Design review: a minibinder for an Adineta F-BAR domain-containing protein

Target sequence, possibly a single domain of the protein: MTEQFRDCFVGEKGYDALKKLMRSGNELCTDIAKCWQERYDVEIAYAKGLRKNSEAFQKLAGRSKGSLVEALTTVSTQTNNESEAHNLLANVLLNKISLPMKNLTDTQSKARKPVNKEN

Starting binder, 66 residues: SIEEEAEEAAEEAAASGDEEGAKILRELLEILREFKEDPPKYGSVYPFFANVLKMVIELFRAQRSQ

The site lay along the target's helices. A largely hydrophobic strip ran from A85 through L88, L89, V92, L93 and I97 to P100, with I32 and W36 alongside and polar residues such as N81, E84, H86 and K96 at its margins. The binder met it with its second and third helices. Every structure was predicted, and every outcome was computed from the modelled interface rather than measured.

Each mutant was made from the template, meaning the best design so far, and compared with it. Edits always refer to binder residues.

Mutant 1. Y42I+L59K ranked far lower than the starting design. In the binder's third helix, Y42 had rested against target A85 and L88, and L59 against target I32. The mutant could not be placed reliably on the target, so its contacts were unknown. Removing an aromatic ring and putting a charge beside a hydrophobic residue were both plausible costs, but could not be separated.

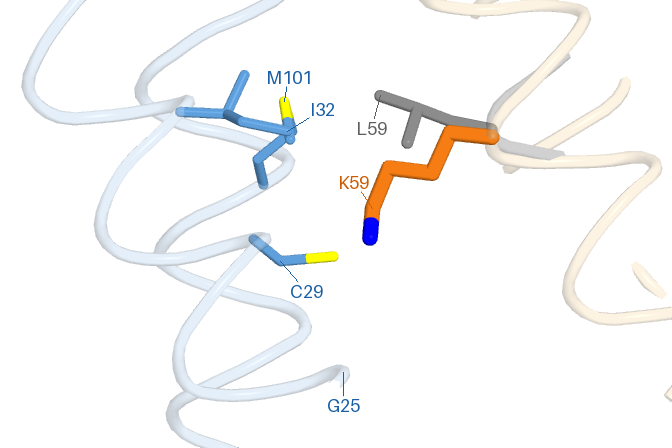
L59K near target G25, C29, I32 and M101, with the mutant laid onto the template's pose; the old side chain is gray, the new one orange and the target's residues blue. In every panel, a dashed line is a polar contact in that particular model; some don't hold up in repeat predictions, and the text doesn't count them.

Mutant 2. With F49I, predicted affinity fell sharply. The phenylalanine, in the third helix, had spanned target L89 and V92, whereas isoleucine reached only L89. Binder S44 also lost its hydrogen bond to H86, and V56 its contact with I97. Since both side chains are hydrophobic, the result suggested that this spot needed the reach and shape of the ring.

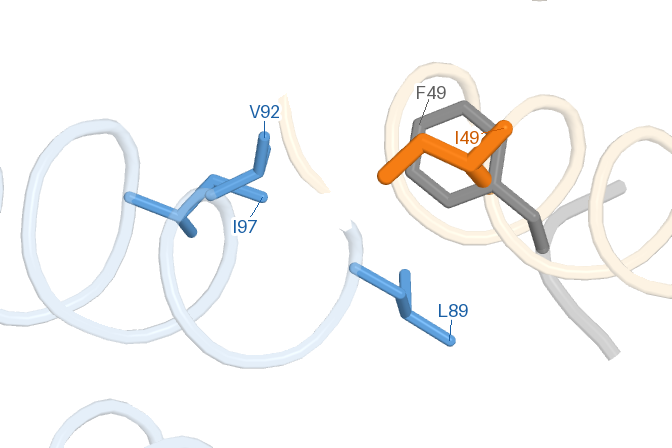
F49I with target L89, V92 and I97.

Mutant 3. E20S+S44T ranked level with the template and was not kept. Position 20, in the second helix, made no lasting contact as either residue. At 44, in the third helix, threonine retained a hydroxyl and the hydrogen bond to target H86, and its extra methyl group apparently found room.

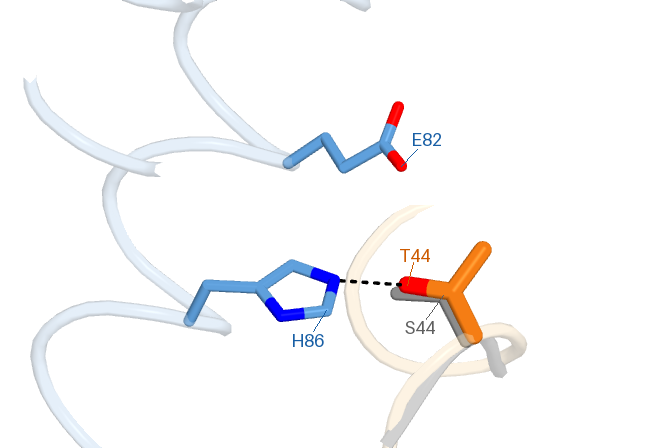
S44T beside target E82 and H86.

Mutant 4. K41S+F48M was predicted to bind much worse. Binder K41, early in the third helix, had lain against target N81 and formed a salt bridge with E84; serine did neither. F48 had contacted target W36, R39 and L89, while methionine lay against A85, H86 and L89. The binder shifted, and S44 and V45 lost H86. Either the missing charge or the missing ring could have been responsible.

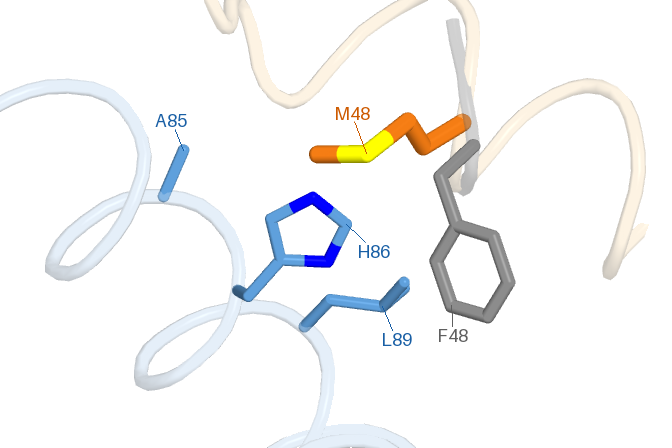
F48M with target A85, H86 and L89, the old binder laid onto the new pose.

Mutant 5. S44H+E58N ranked lower. Histidine kept the hydrogen bond to target H86 and also packed against it, but the neighbouring binder residue V45 lost both A85 and H86. Position 58, later in the same helix, had no persistent contact before or after. The bulkier residue at 44 may have pushed V45 away, although an effect of E58N could not be excluded.

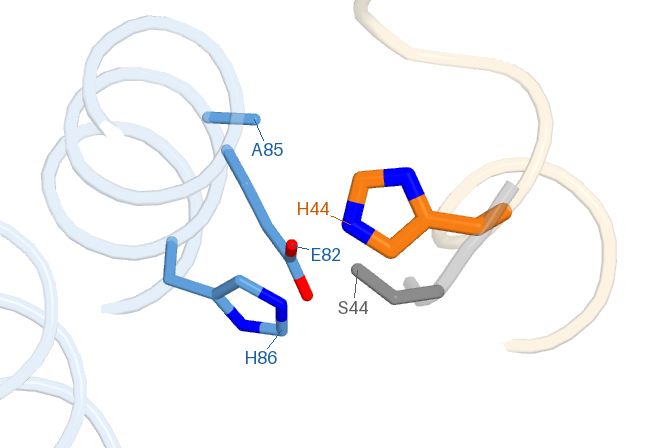
S44H among target E82, A85 and H86.

Mutant 6. E27K left predicted affinity about where it was, and the template stayed. The glutamate in the second helix had formed a salt bridge with target K96; lysine merely lay against it. Even reversing the charge was tolerated, perhaps because flexible side chains at the margin can keep their charges apart in solvent.

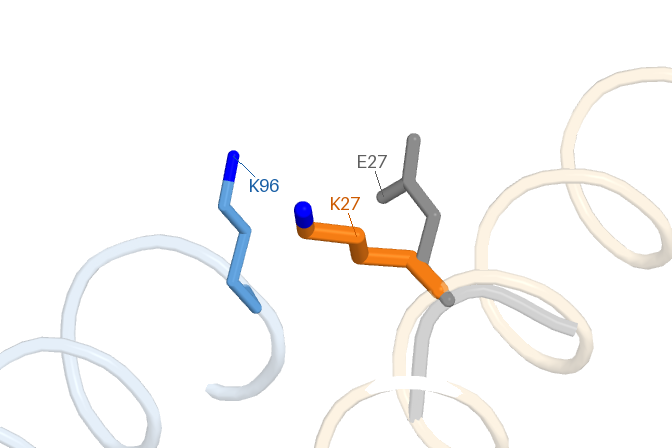
E27K next to target K96.

Mutant 7. S44G+Q63R ranked about the same and was not adopted. Glycine gave up the hydrogen bond to target H86, which suggested that this bond was dispensable. Near the end of the third helix, Q63 had grazed target C29 and L104, and arginine grazed L104 and Q108. Binder V56 traded I97 for W36, and F60 reached L104, with no net benefit.

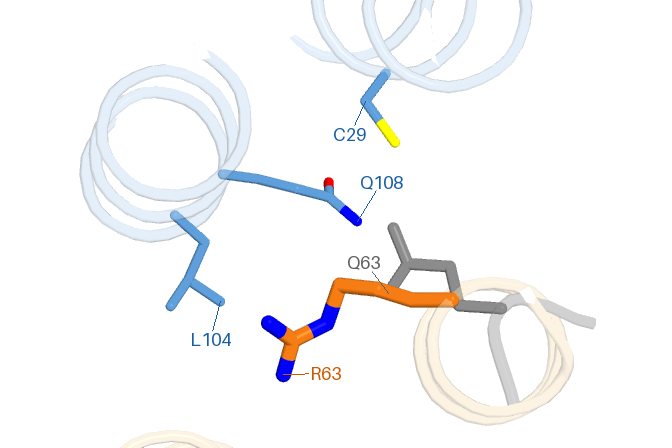
Q63R near target C29, L104 and Q108.

Mutant 8. K41E+V45M was predicted to destabilize the complex severely. No dependable pose emerged. The first edit replaced the partner of target E84 with a like charge, and the second put a longer side chain where valine had fitted against target A85, H86 and L89. Repulsion and crowding were both reasonable explanations, but neither was tested alone.

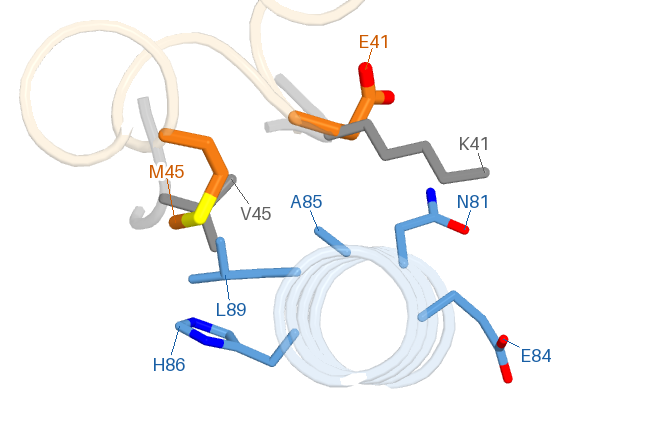
K41E and V45M with target N81, E84, A85, H86 and L89.

Mutant 9. K41R+Y42H ranked far lower, and its position on the target was too uncertain to assign contacts. Arginine preserved the positive charge that had paired with target E84, though in a bulkier group. Histidine offered a smaller, more polar ring where tyrosine had covered target A85 and L88. Keeping the charge was therefore not enough in this pair, but either edit might have caused the loss.

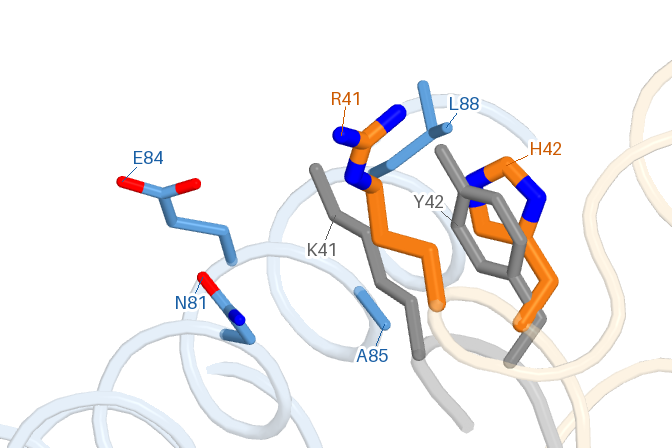
K41R and Y42H with target N81, E84, A85 and L88.

Mutant 10. For K41Q alone, predicted affinity dropped steeply. Glutamine still lay against target N81 but could not form the salt bridge with E84, and a new contact between binder F48 and L93 did not compensate. This was the clearest evidence that the charge pair mattered, unlike the one at position 27. It also meant that losing K41 might have explained mutants 4 and 8 by itself.

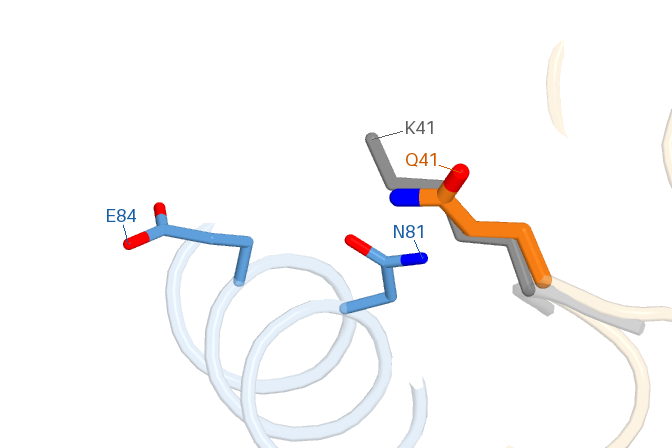
K41Q beside target N81 and E84.

Mutant 11. F35L made no clear difference to the ranking and was left behind. The ring in the second helix had packed against target L88, which leucine only brushed. Binder F48 gained L93, F60 gained M101, V56 moved from I97 to W36, and the salt bridge from E27 to K96 disappeared. This phenylalanine seemed more replaceable than F49.

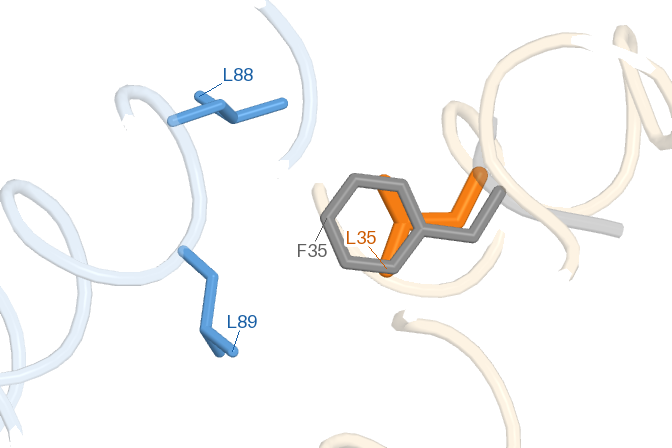
F35L with target L88 and L89.

Mutant 12. The pair F35V+F48Q was predicted to bind far worse. Valine, like leucine before it, made only glancing contact with target L88. Glutamine at 48 kept L89 but lost W36 and R39, and the binder moved, separating S44 from H86 and V45 from L89. A polar amide was probably a poor substitute for a ring among these side chains, although the smaller residue at 35 may have contributed.

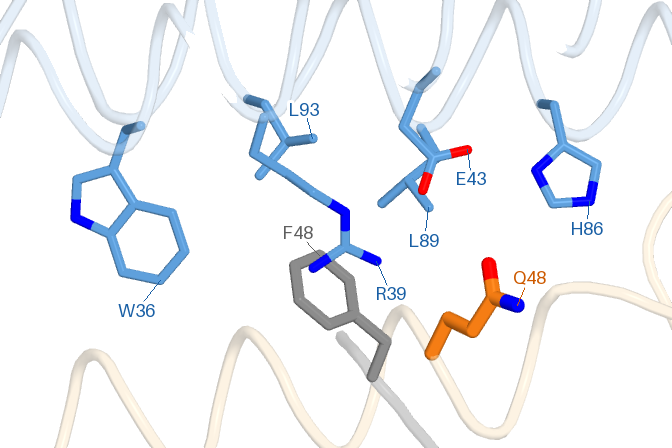
F48Q among target W36, R39, E43, H86, L89 and L93.

Mutant 13. L59Y was predicted to stabilize the complex and became the template. Leucine, late in the third helix, had contacted target I32. Tyrosine instead packed against M101 and hydrogen-bonded to T105. Nearby, binder V56 switched from I97 to M101 and F60 gained L104, while F48 picked up L93. A ring tipped with a hydroxyl appeared well suited to a patch where a hydrophobic residue sat one helical turn from a polar one.

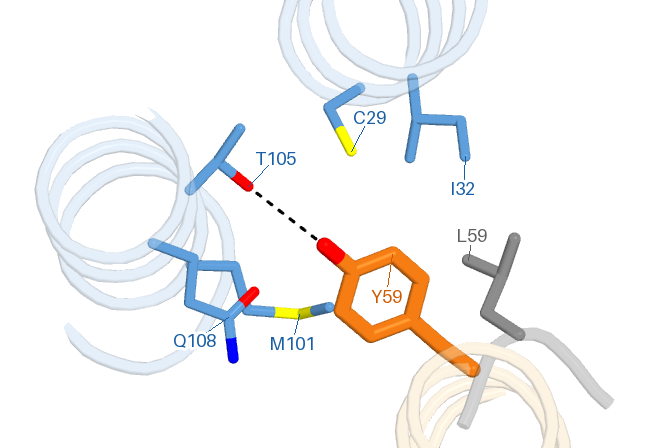
L59Y with target C29, I32, M101, T105 and Q108.

Mutant 14. Y42F+Y59A ranked below the new template. Phenylalanine preserved the packing on target A85 and L88 without a hydroxyl. Alanine lost M101 and T105 and touched target F5 instead, as the binder shifted and gave up its contacts from I24 to P100, L28 to I97 and V52 to L93. Removing Y59 was the likelier cause, though Y42F was never tried alone.

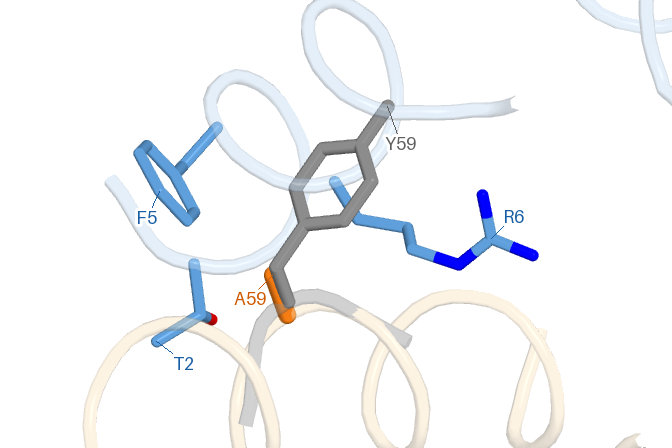
Y59A with target T2, F5 and R6, the old binder laid onto the new pose.

Mutant 15. Predicted affinity held steady with E20K, which was not carried forward. Glutamate had just reached target L104, and lysine packed against it, presumably through its long aliphatic stem. As in mutant 3, this peripheral position seemed to have little influence.

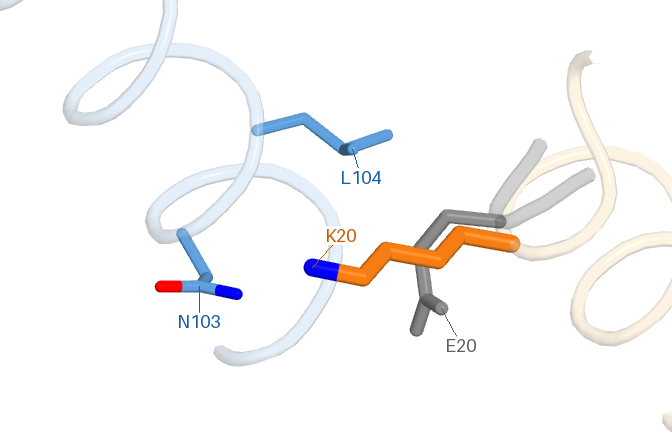
E20K near target N103 and L104.

Mutant 16. G21A+M55V raised predicted affinity, and both edits joined L59Y in the template. Position 21, in the second helix, only skimmed target L104 before and after. At 55, in the third helix, valine kept methionine's contact with target W36, and binder F60 gained M101. These small contact changes did not clearly explain the gain. Alanine may have steadied the helix, or the compact valine may have fitted better, but neither edit was isolated.

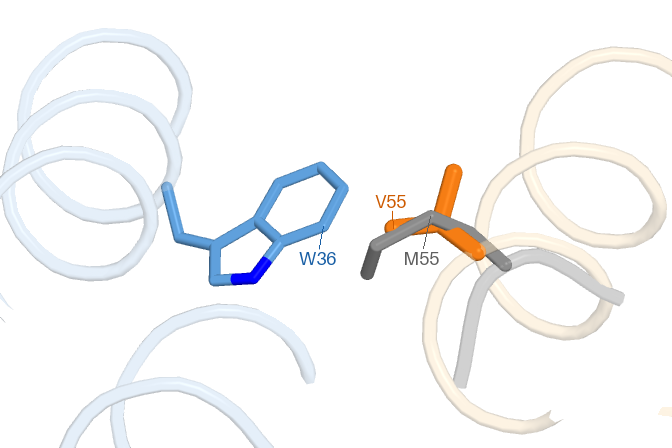
M55V against target W36.

Mutant 17. I24L+L28M ranked lower, so the template was retained. In the second helix, I24 had packed against target P100, whereas leucine made only light contacts with K96, I97, P100 and M101. Methionine at 28 kept I97 and binder F49 gained it, but V56 and F60 both lost M101. Together, these conservative edits seemed to loosen the packing at that end of the site.

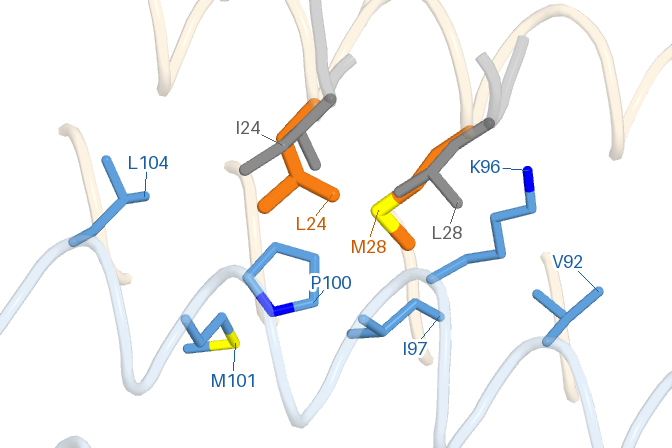
I24L and L28M with target V92, K96, I97, P100, M101 and L104.

The best design overall was mutant 16, carrying G21A+M55V+L59Y. It was predicted to bind better than the starting design, and its interface was modelled with confidence.

Final binder: SIEEEAEEAAEEAAASGDEEAAKILRELLEILREFKEDPPKYGSVYPFFANVLKVVIEYFRAQRSQ

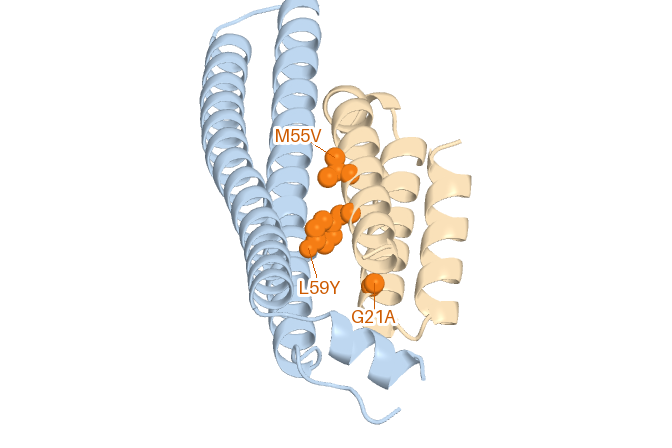
The whole final complex, with the target pale blue, the binder pale orange and the side chains that differ from the start shown as orange spheres.

For this target, the predictions favored a hydrophobic binder face with a polar anchor at each end: K41 paired with target E84, and Y59 lying on target M101 while hydrogen-bonding to T105. Between them, they favored phenylalanine at 49 over target L89 and V92. Single edits supported each of these choices. Paired edits gave weaker support for keeping an aromatic ring at 42 against target A85 and L88, a compact valine at 45, phenylalanine at 48 against R39, L89 and L93, and I24 and L28 against P100 and I97. A21 and V55 were favored as a pair.

Binder positions 20, 27 and 63 tolerated the changes tried, 35 accepted leucine, and 44 accepted small residues with or without a hydrogen bond. The predictions argued against removing the positive charge at 41 or shrinking the ring at 49 and, less directly, against replacing the rings at 42, 48 and 59 with smaller or charged side chains or adding bulk at 44 and 45.